The target is a bacterial tetratricopeptide repeat-containing protein.

Target sequence: MEKRLAMLENLTSSGKADAFAWYALALEYKSKGRIDDALQTFSTLRDKDPGYIPMYLMAGSMLVEAGREDEARTWLHDGIERASAAGNAHARDEMTALLESIA

Starting minibinder sequence: MVRPARRLRRLAREMRRRLRRGEMSDEDIEEAHEELKRAYEEIPETGSNAYYLVEAYFKAVEEMVKLSREALDTMLKQLEKNIDEFLKELS

Predicted starting complex, target first:
């Protein structure tokens, strides 16, 4: 149980982690109910790879489930902008639907 | 020992192909998810970093099954890559 988290923490601190490793770490924190740790991890991933579109939807979804809808709107708006700039209509539409569900 | 990991990789590739072709209903996605899970559960828990990455990305796949078809394809692609690395460890 804690071994996967420790591995991901070590990997992301090693300087060799790609966006997927950071994303997996954030999901691990989320699965353990550590929402603020997950959010900080998503924020770090955003700083490193702002074009990693799946992060915005997952962070937004996590925040909606946690009842933190204003924060969720911010993440989803950012993700929609990034998906639009990348020409990713499917990701844009999926995030738009989630955003409208809490409007 | 390698057979379940190869099966999981094959299932992930097939699911991605069907997703990208628009050939999967929601029911098809749930069925494919169960097939992936059965293959995943047969993979030996070696305790290596490569094993834990396969585990992490399989869980990422499960999160996206219910949330996003676009992200699901992305996570399945990464799962395939992690399985490739795991298979190198076993050989």

All structures and binding outcomes here are predictions from a modeled interface, not measurements.

Introduced into the starting design, our first parent, E63Q and M75V produce a loss in predicted binding. In the parent, E63 on helix 3 forms a salt bridge with target K30, while M75 on helix 4 rests against target F20, Y23 and P54. Glutamine removes the charge and valine shortens the hydrophobic reach, so either could be costly. The mutant cannot be placed reliably on the target, leaving its contacts unknown.

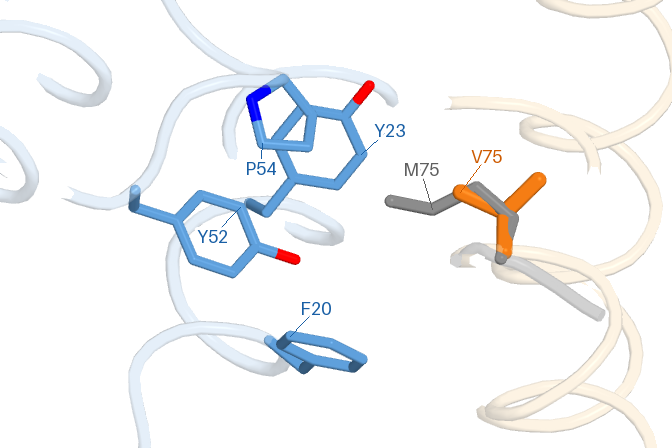
M75V beside target F20, Y23, Y52 and P54, with the old side chain gray, the new one orange and target residues blue. These views use one predicted model apiece and draw its polar contacts as dashes; some don't hold up in repeat predictions, and the text doesn't count them.

The substitution L53M is predicted to destabilize the complex. The parent's leucine, on helix 3, touches target M7 and L11. Methionine is also hydrophobic, but it is unbranched and more flexible, and may fit this patch less well. With no dependable model of the bound mutant, that remains a guess.

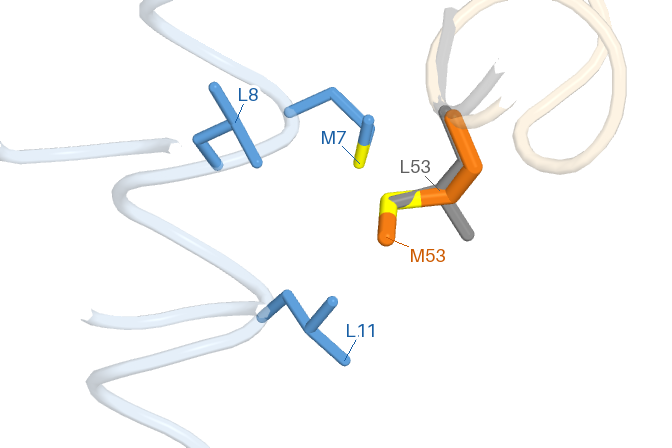
L53M near target M7, L8 and L11.

With M75I and Q78E, the binder underperforms the parent in predicted binding. Both original residues sit on helix 4 and touch target F20, and M75 also reaches target Y23 and P54. Again the bound arrangement is uncertain. Two mutants with a β-branched residue at 75 have now fared worse, suggesting a preference for methionine's reach, although each carries a second substitution.

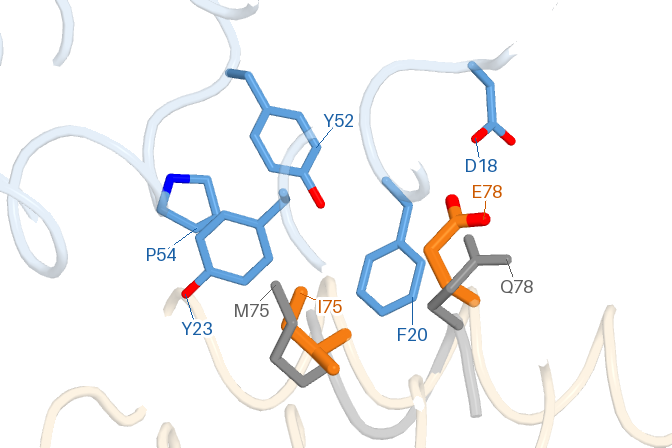
M75I and Q78E near target F20, Y23 and P54.

Introducing E55S and E70S is expected to raise binding, and this mutant becomes the parent. On helix 3, position 55 trades packing and a salt bridge with target R4 for a hydrogen bond to it. On helix 4, E70 contacts target N88 and H90 and makes a backbone hydrogen bond to target E94, whereas S70 offers its hydroxyl to E94. Binder K59 also loses a close like-charge approach to target R4, and binder E63 gains contact with target L27. Small polar residues may suit these sites, but we cannot divide the credit between them.

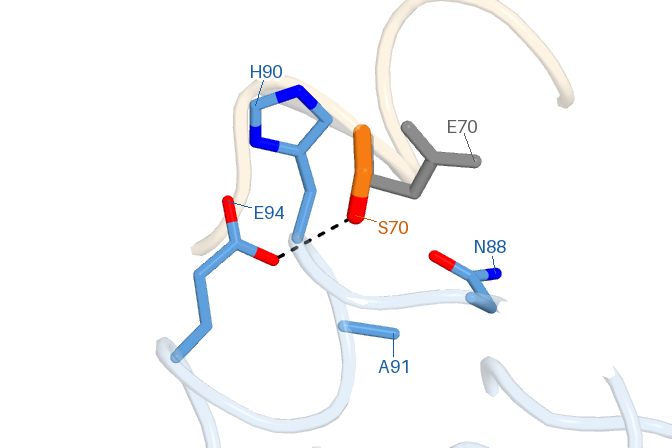
E70S among target N88, H90, A91 and E94.

The N49S and R69H mutant shows poorer predicted binding. Position 49 on helix 3 touches target M7 as either residue. On helix 4, however, the backbone hydrogen bond from R69 to target E94 gives way to a glancing contact from histidine, and binder M64 loses target M58. Those losses may explain the decline, though neither substitution is tested alone.

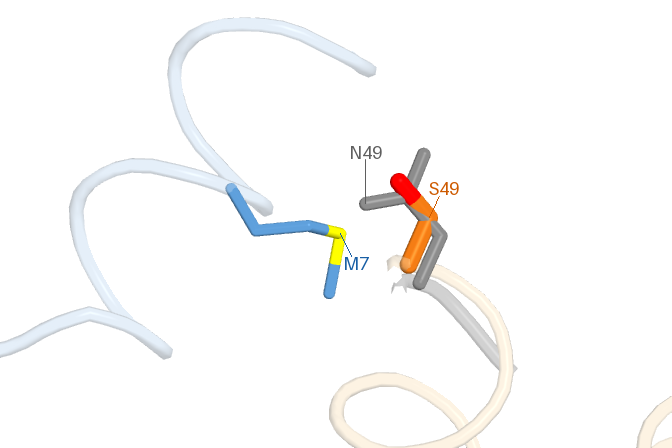
N49S beside target M7.

Introduced into the parent, L67W produces no net change in predicted binding. Leucine at this helix 3 position lies against target L57, M58 and S61; tryptophan keeps the latter two and reaches target E65 in place of L57. Elsewhere, binder S70 gains packing while binder A60 and E63 lose some. The larger ring seems only to redistribute contacts, and leucine stays.

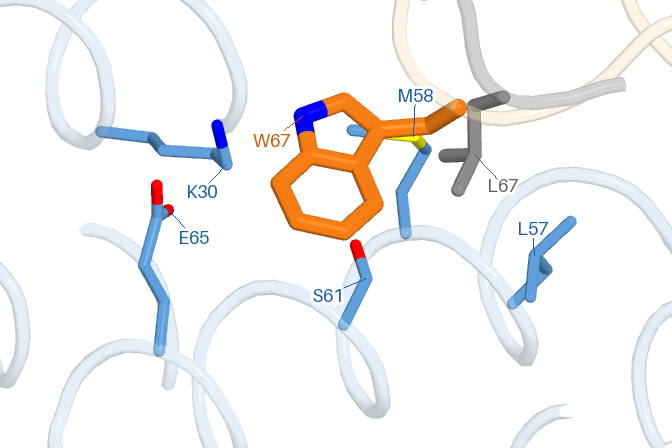
L67W near target L57, M58, S61 and E65.

The computed outcome of A60V is a more stable complex, so valine is carried forward. Alanine at this helix 3 site touches only target F20, while valine also reaches target Y23, A24 and L27. Its added methyl groups plausibly fill space over that hydrophobic surface. Neighbors adjust too: binder Y57 meets target A24, and binder M64 moves from target M58 to Y23.

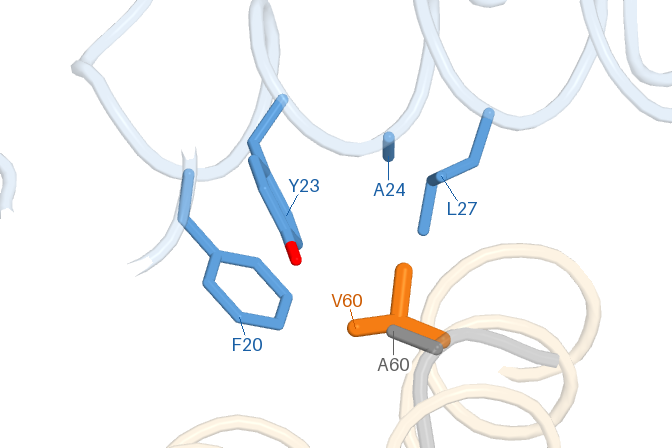
A60V facing target F20, Y23, A24 and L27.

With E63Y, the binder is predicted to perform like the parent. Glutamate touches target L27 and pairs with target K30, while tyrosine lies against both and adds target M58. The extra packing may offset the missing salt bridge, although binder K59 also moves back toward the like charge of target R4. The parent keeps E63.

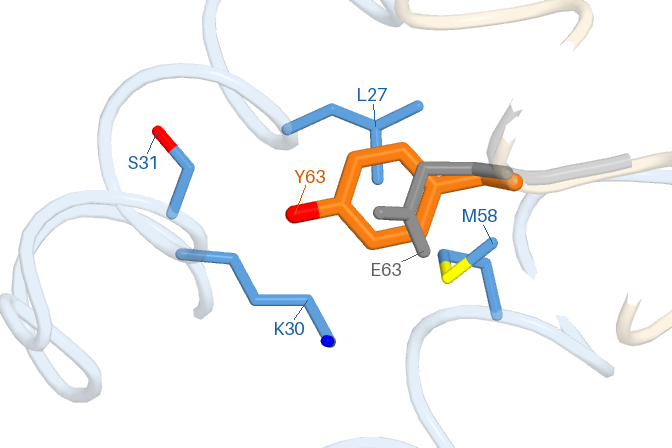
E63Y near target L27, K30 and M58.

Introducing S70P is expected to lower binding sharply. Serine hydrogen-bonds to target E94 through both its backbone and its side chain. Proline still touches target H90 and E94 but makes neither bond, as it has no backbone NH and no hydroxyl. Losing these bonds probably accounts for much of the drop.

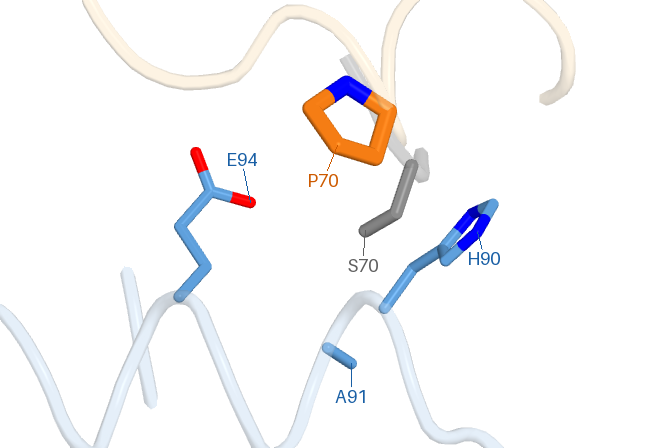
S70P beside target H90, A91 and E94.

The A56E and M64R mutant, altered twice on helix 3, shows far poorer predicted binding. Binder A56 sits against target R4 and L8; glutamate keeps both, adds target F20 and forms a salt bridge with R4. Arginine at 64 loses methionine's contact with target Y23 and finds no lasting partner. The whole binder shifts, pulling its Y52 away from target K3 and R4. One or both of the charged side chains probably cannot be accommodated in the original arrangement.

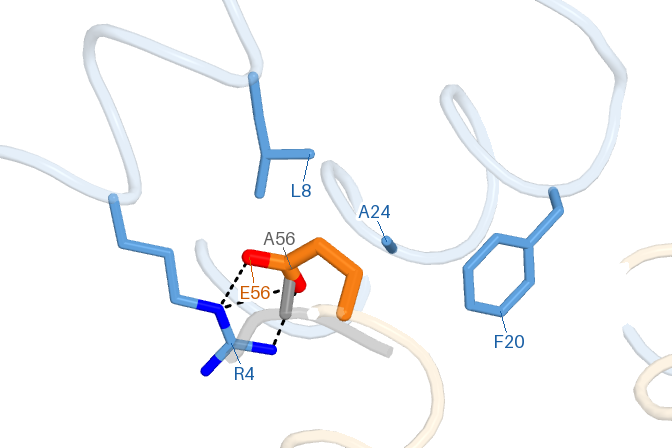
A56E among target R4, L8, F20 and A24.

Introduced into the parent, Y57A produces a large gain in predicted binding and is kept. Tyrosine on helix 3 contacts target F20 and A24, and alanine retains only F20. Meanwhile, binder A56 moves from target L8 to F20, and binder M75 gains target Y52. A reasonable inference is that the bulky ring keeps the helices from settling around F20. A side chain can touch the target and still be a burden.

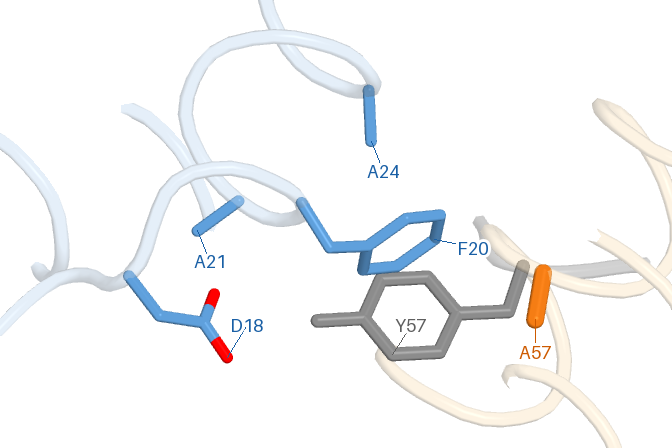
Y57A near target D18, F20, A21 and A24.

At the same position, A57E destabilizes the modeled complex. Glutamate holds no consistent contact, and both it and binder A56 lose touch with target F20. A carboxylate is likely a poor neighbor for this aromatic surface. Taken with the tyrosine result, this suggests that position 57 prefers a small nonpolar residue.

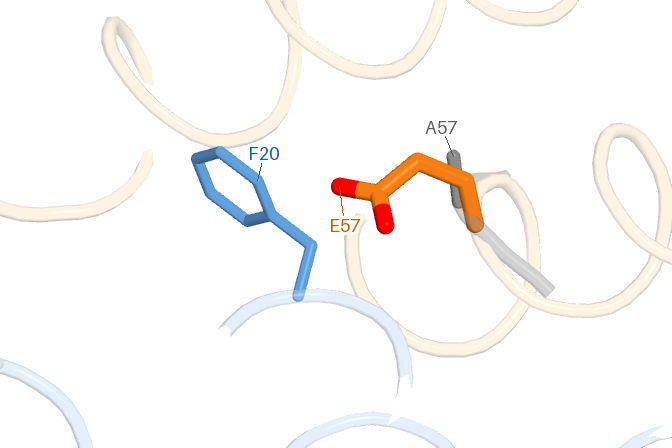
A57E beside target F20.

With A56D, the binder falls far below the parent in predicted binding. Aspartate retains alanine's contacts with target R4 and F20, adds target A24 and forms a salt bridge with R4. Yet binder Y52 loses target K3 and R4, and binder E63 loses its bridge to target K30. Both mutants with an acid at 56 fare badly despite the new ion pair, perhaps because burying a larger, charged group costs more than the pairing returns.

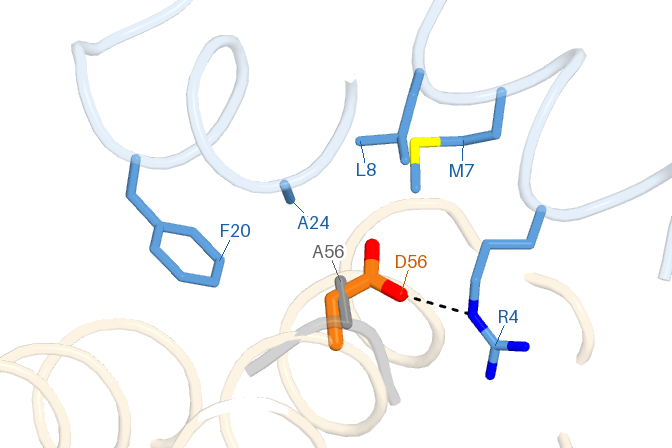
A56D among target R4, M7, L8, F20 and A24.

Introducing V60A and M64A is expected to raise binding, and the pair enters the parent. Back as alanine, position 60 keeps target F20 but gives up Y23, A24 and L27. Binder M64 only grazes target Y23 and M58, and A64 has no persistent contact. Binder S68, in the loop, now lies against target E94, and binder T74 reaches target P54, so trimming helix 3 may let the loop and helix 4 settle. Valine's earlier benefit may have depended on binder Y57, or M64A may outweigh its loss; the pair cannot tell us which.

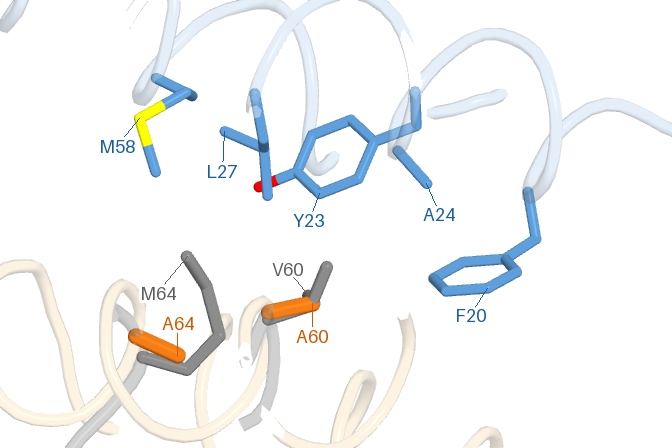
V60A and M64A facing target F20, Y23, A24, L27 and M58.

The L53V mutant shows essentially unchanged predicted binding, and leucine stays. Both residues touch target M7, although binder A56 loses target F20 in the mutant. Since methionine fares worse in the starting design, this site may prefer a compact, branched hydrophobic residue.

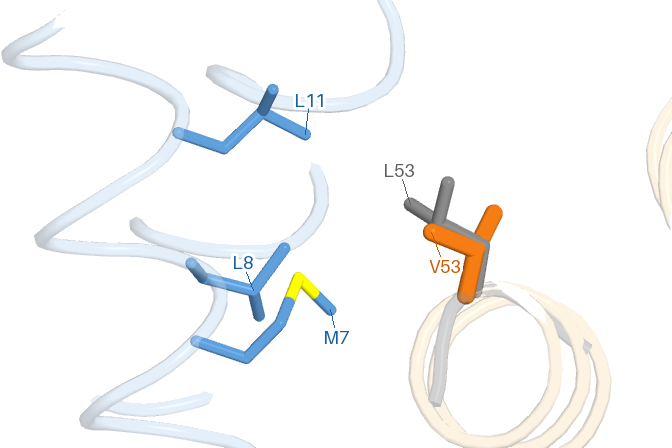
L53V near target M7, L8 and L11.

Introduced into the parent, Y52A and Q78Y produce a loss in predicted binding. Binder Y52 on helix 3 spans target K3, R4 and M7, whereas alanine reaches only M7. Position 78 touches target F20 before and after. Lost packing along the lysine and arginine side chains is the more visible explanation, but the added bulk at 78 could also contribute.

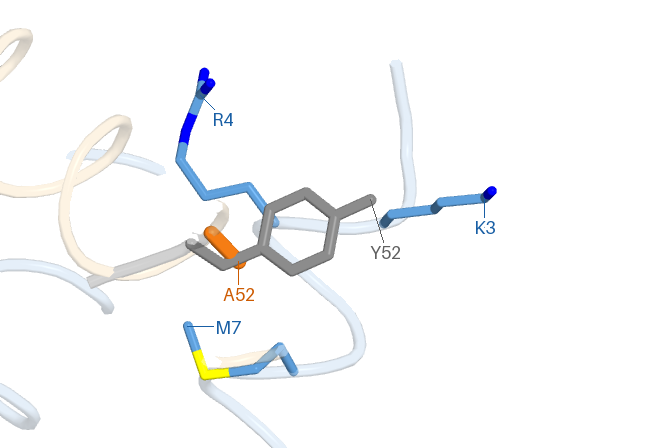
Y52A beside target K3, R4 and M7.

Together, N49D and S70T leave the predicted stability of the complex about the same, and neither is kept. Aspartate at 49 still touches target M7. Threonine at 70 loses target H90 but retains target A91 and both hydrogen bonds to target E94. The contrast with proline supports the idea that those bonds are what this position chiefly supplies.

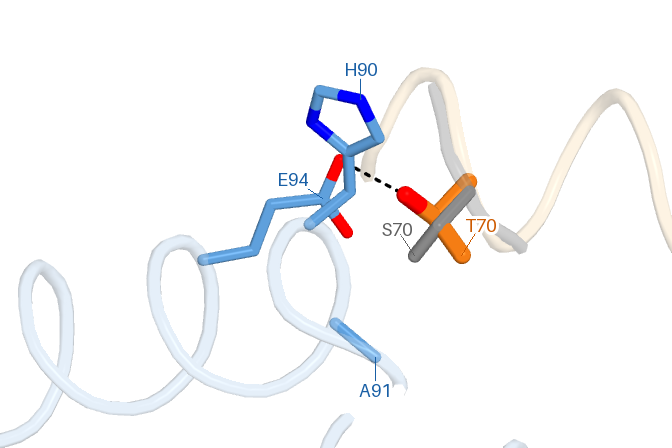
S70T near target H90, A91 and E94.

With E63M, the binder is predicted to perform like the parent, which is retained. Methionine gives up the salt bridge and lies against target L27, K30 and M58, just as tyrosine does. Once more, broader packing appears able to stand in for the charge pair.

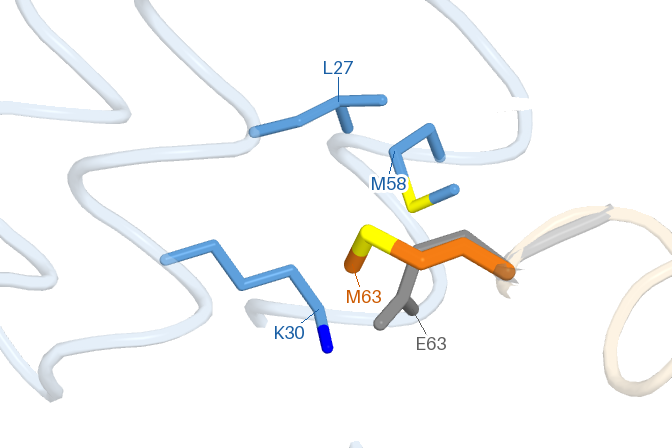
E63M facing target L27, K30 and M58.

The best design overall carries E55S, Y57A, M64A and E70S, with position 60 back at its original alanine. Its predicted binding is far better than that of the start, and its interface is modeled with confidence.

Final sequence: MVRPARRLRRLAREMRRRLRRGEMSDEDIEEAHEELKRAYEEIPETGSNAYYLVSAAFKAVEEAVKLSRSALDTMLKQLEKNIDEFLKELS

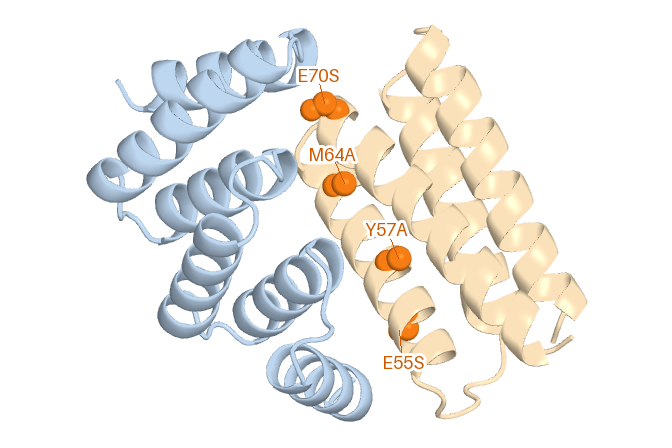
The final complex, with the target pale blue, the binder pale orange and side chains that differ from the start as orange spheres.

The predictions favor a binder that surrounds target F20 with small side chains from helix 3 and longer ones from helix 4. Alanine is preferred at binder positions 56 and 57, while the choice between alanine and valine at 60 may depend on its neighbors. The best design pairs A60 with A64, and keeps M75 across target F20, Y23 and P54 with Q78 alongside, although the evidence for 64, 75 and 78 comes only from double mutants.

Around this center, the predictions favor serine at binder position 70, or comparably threonine, to hydrogen-bond to target E94. Toward target K3, R4 and M7, they support tyrosine at 52, leucine or valine at 53, and serine at 55, the last tested only with E70S. Position 63 can meet target L27 and K30 with glutamate, tyrosine or methionine, and leucine suffices at 67. They disfavor acidic residues at 56 and 57, a bulky ring at 57, methionine at 53 and proline at 70.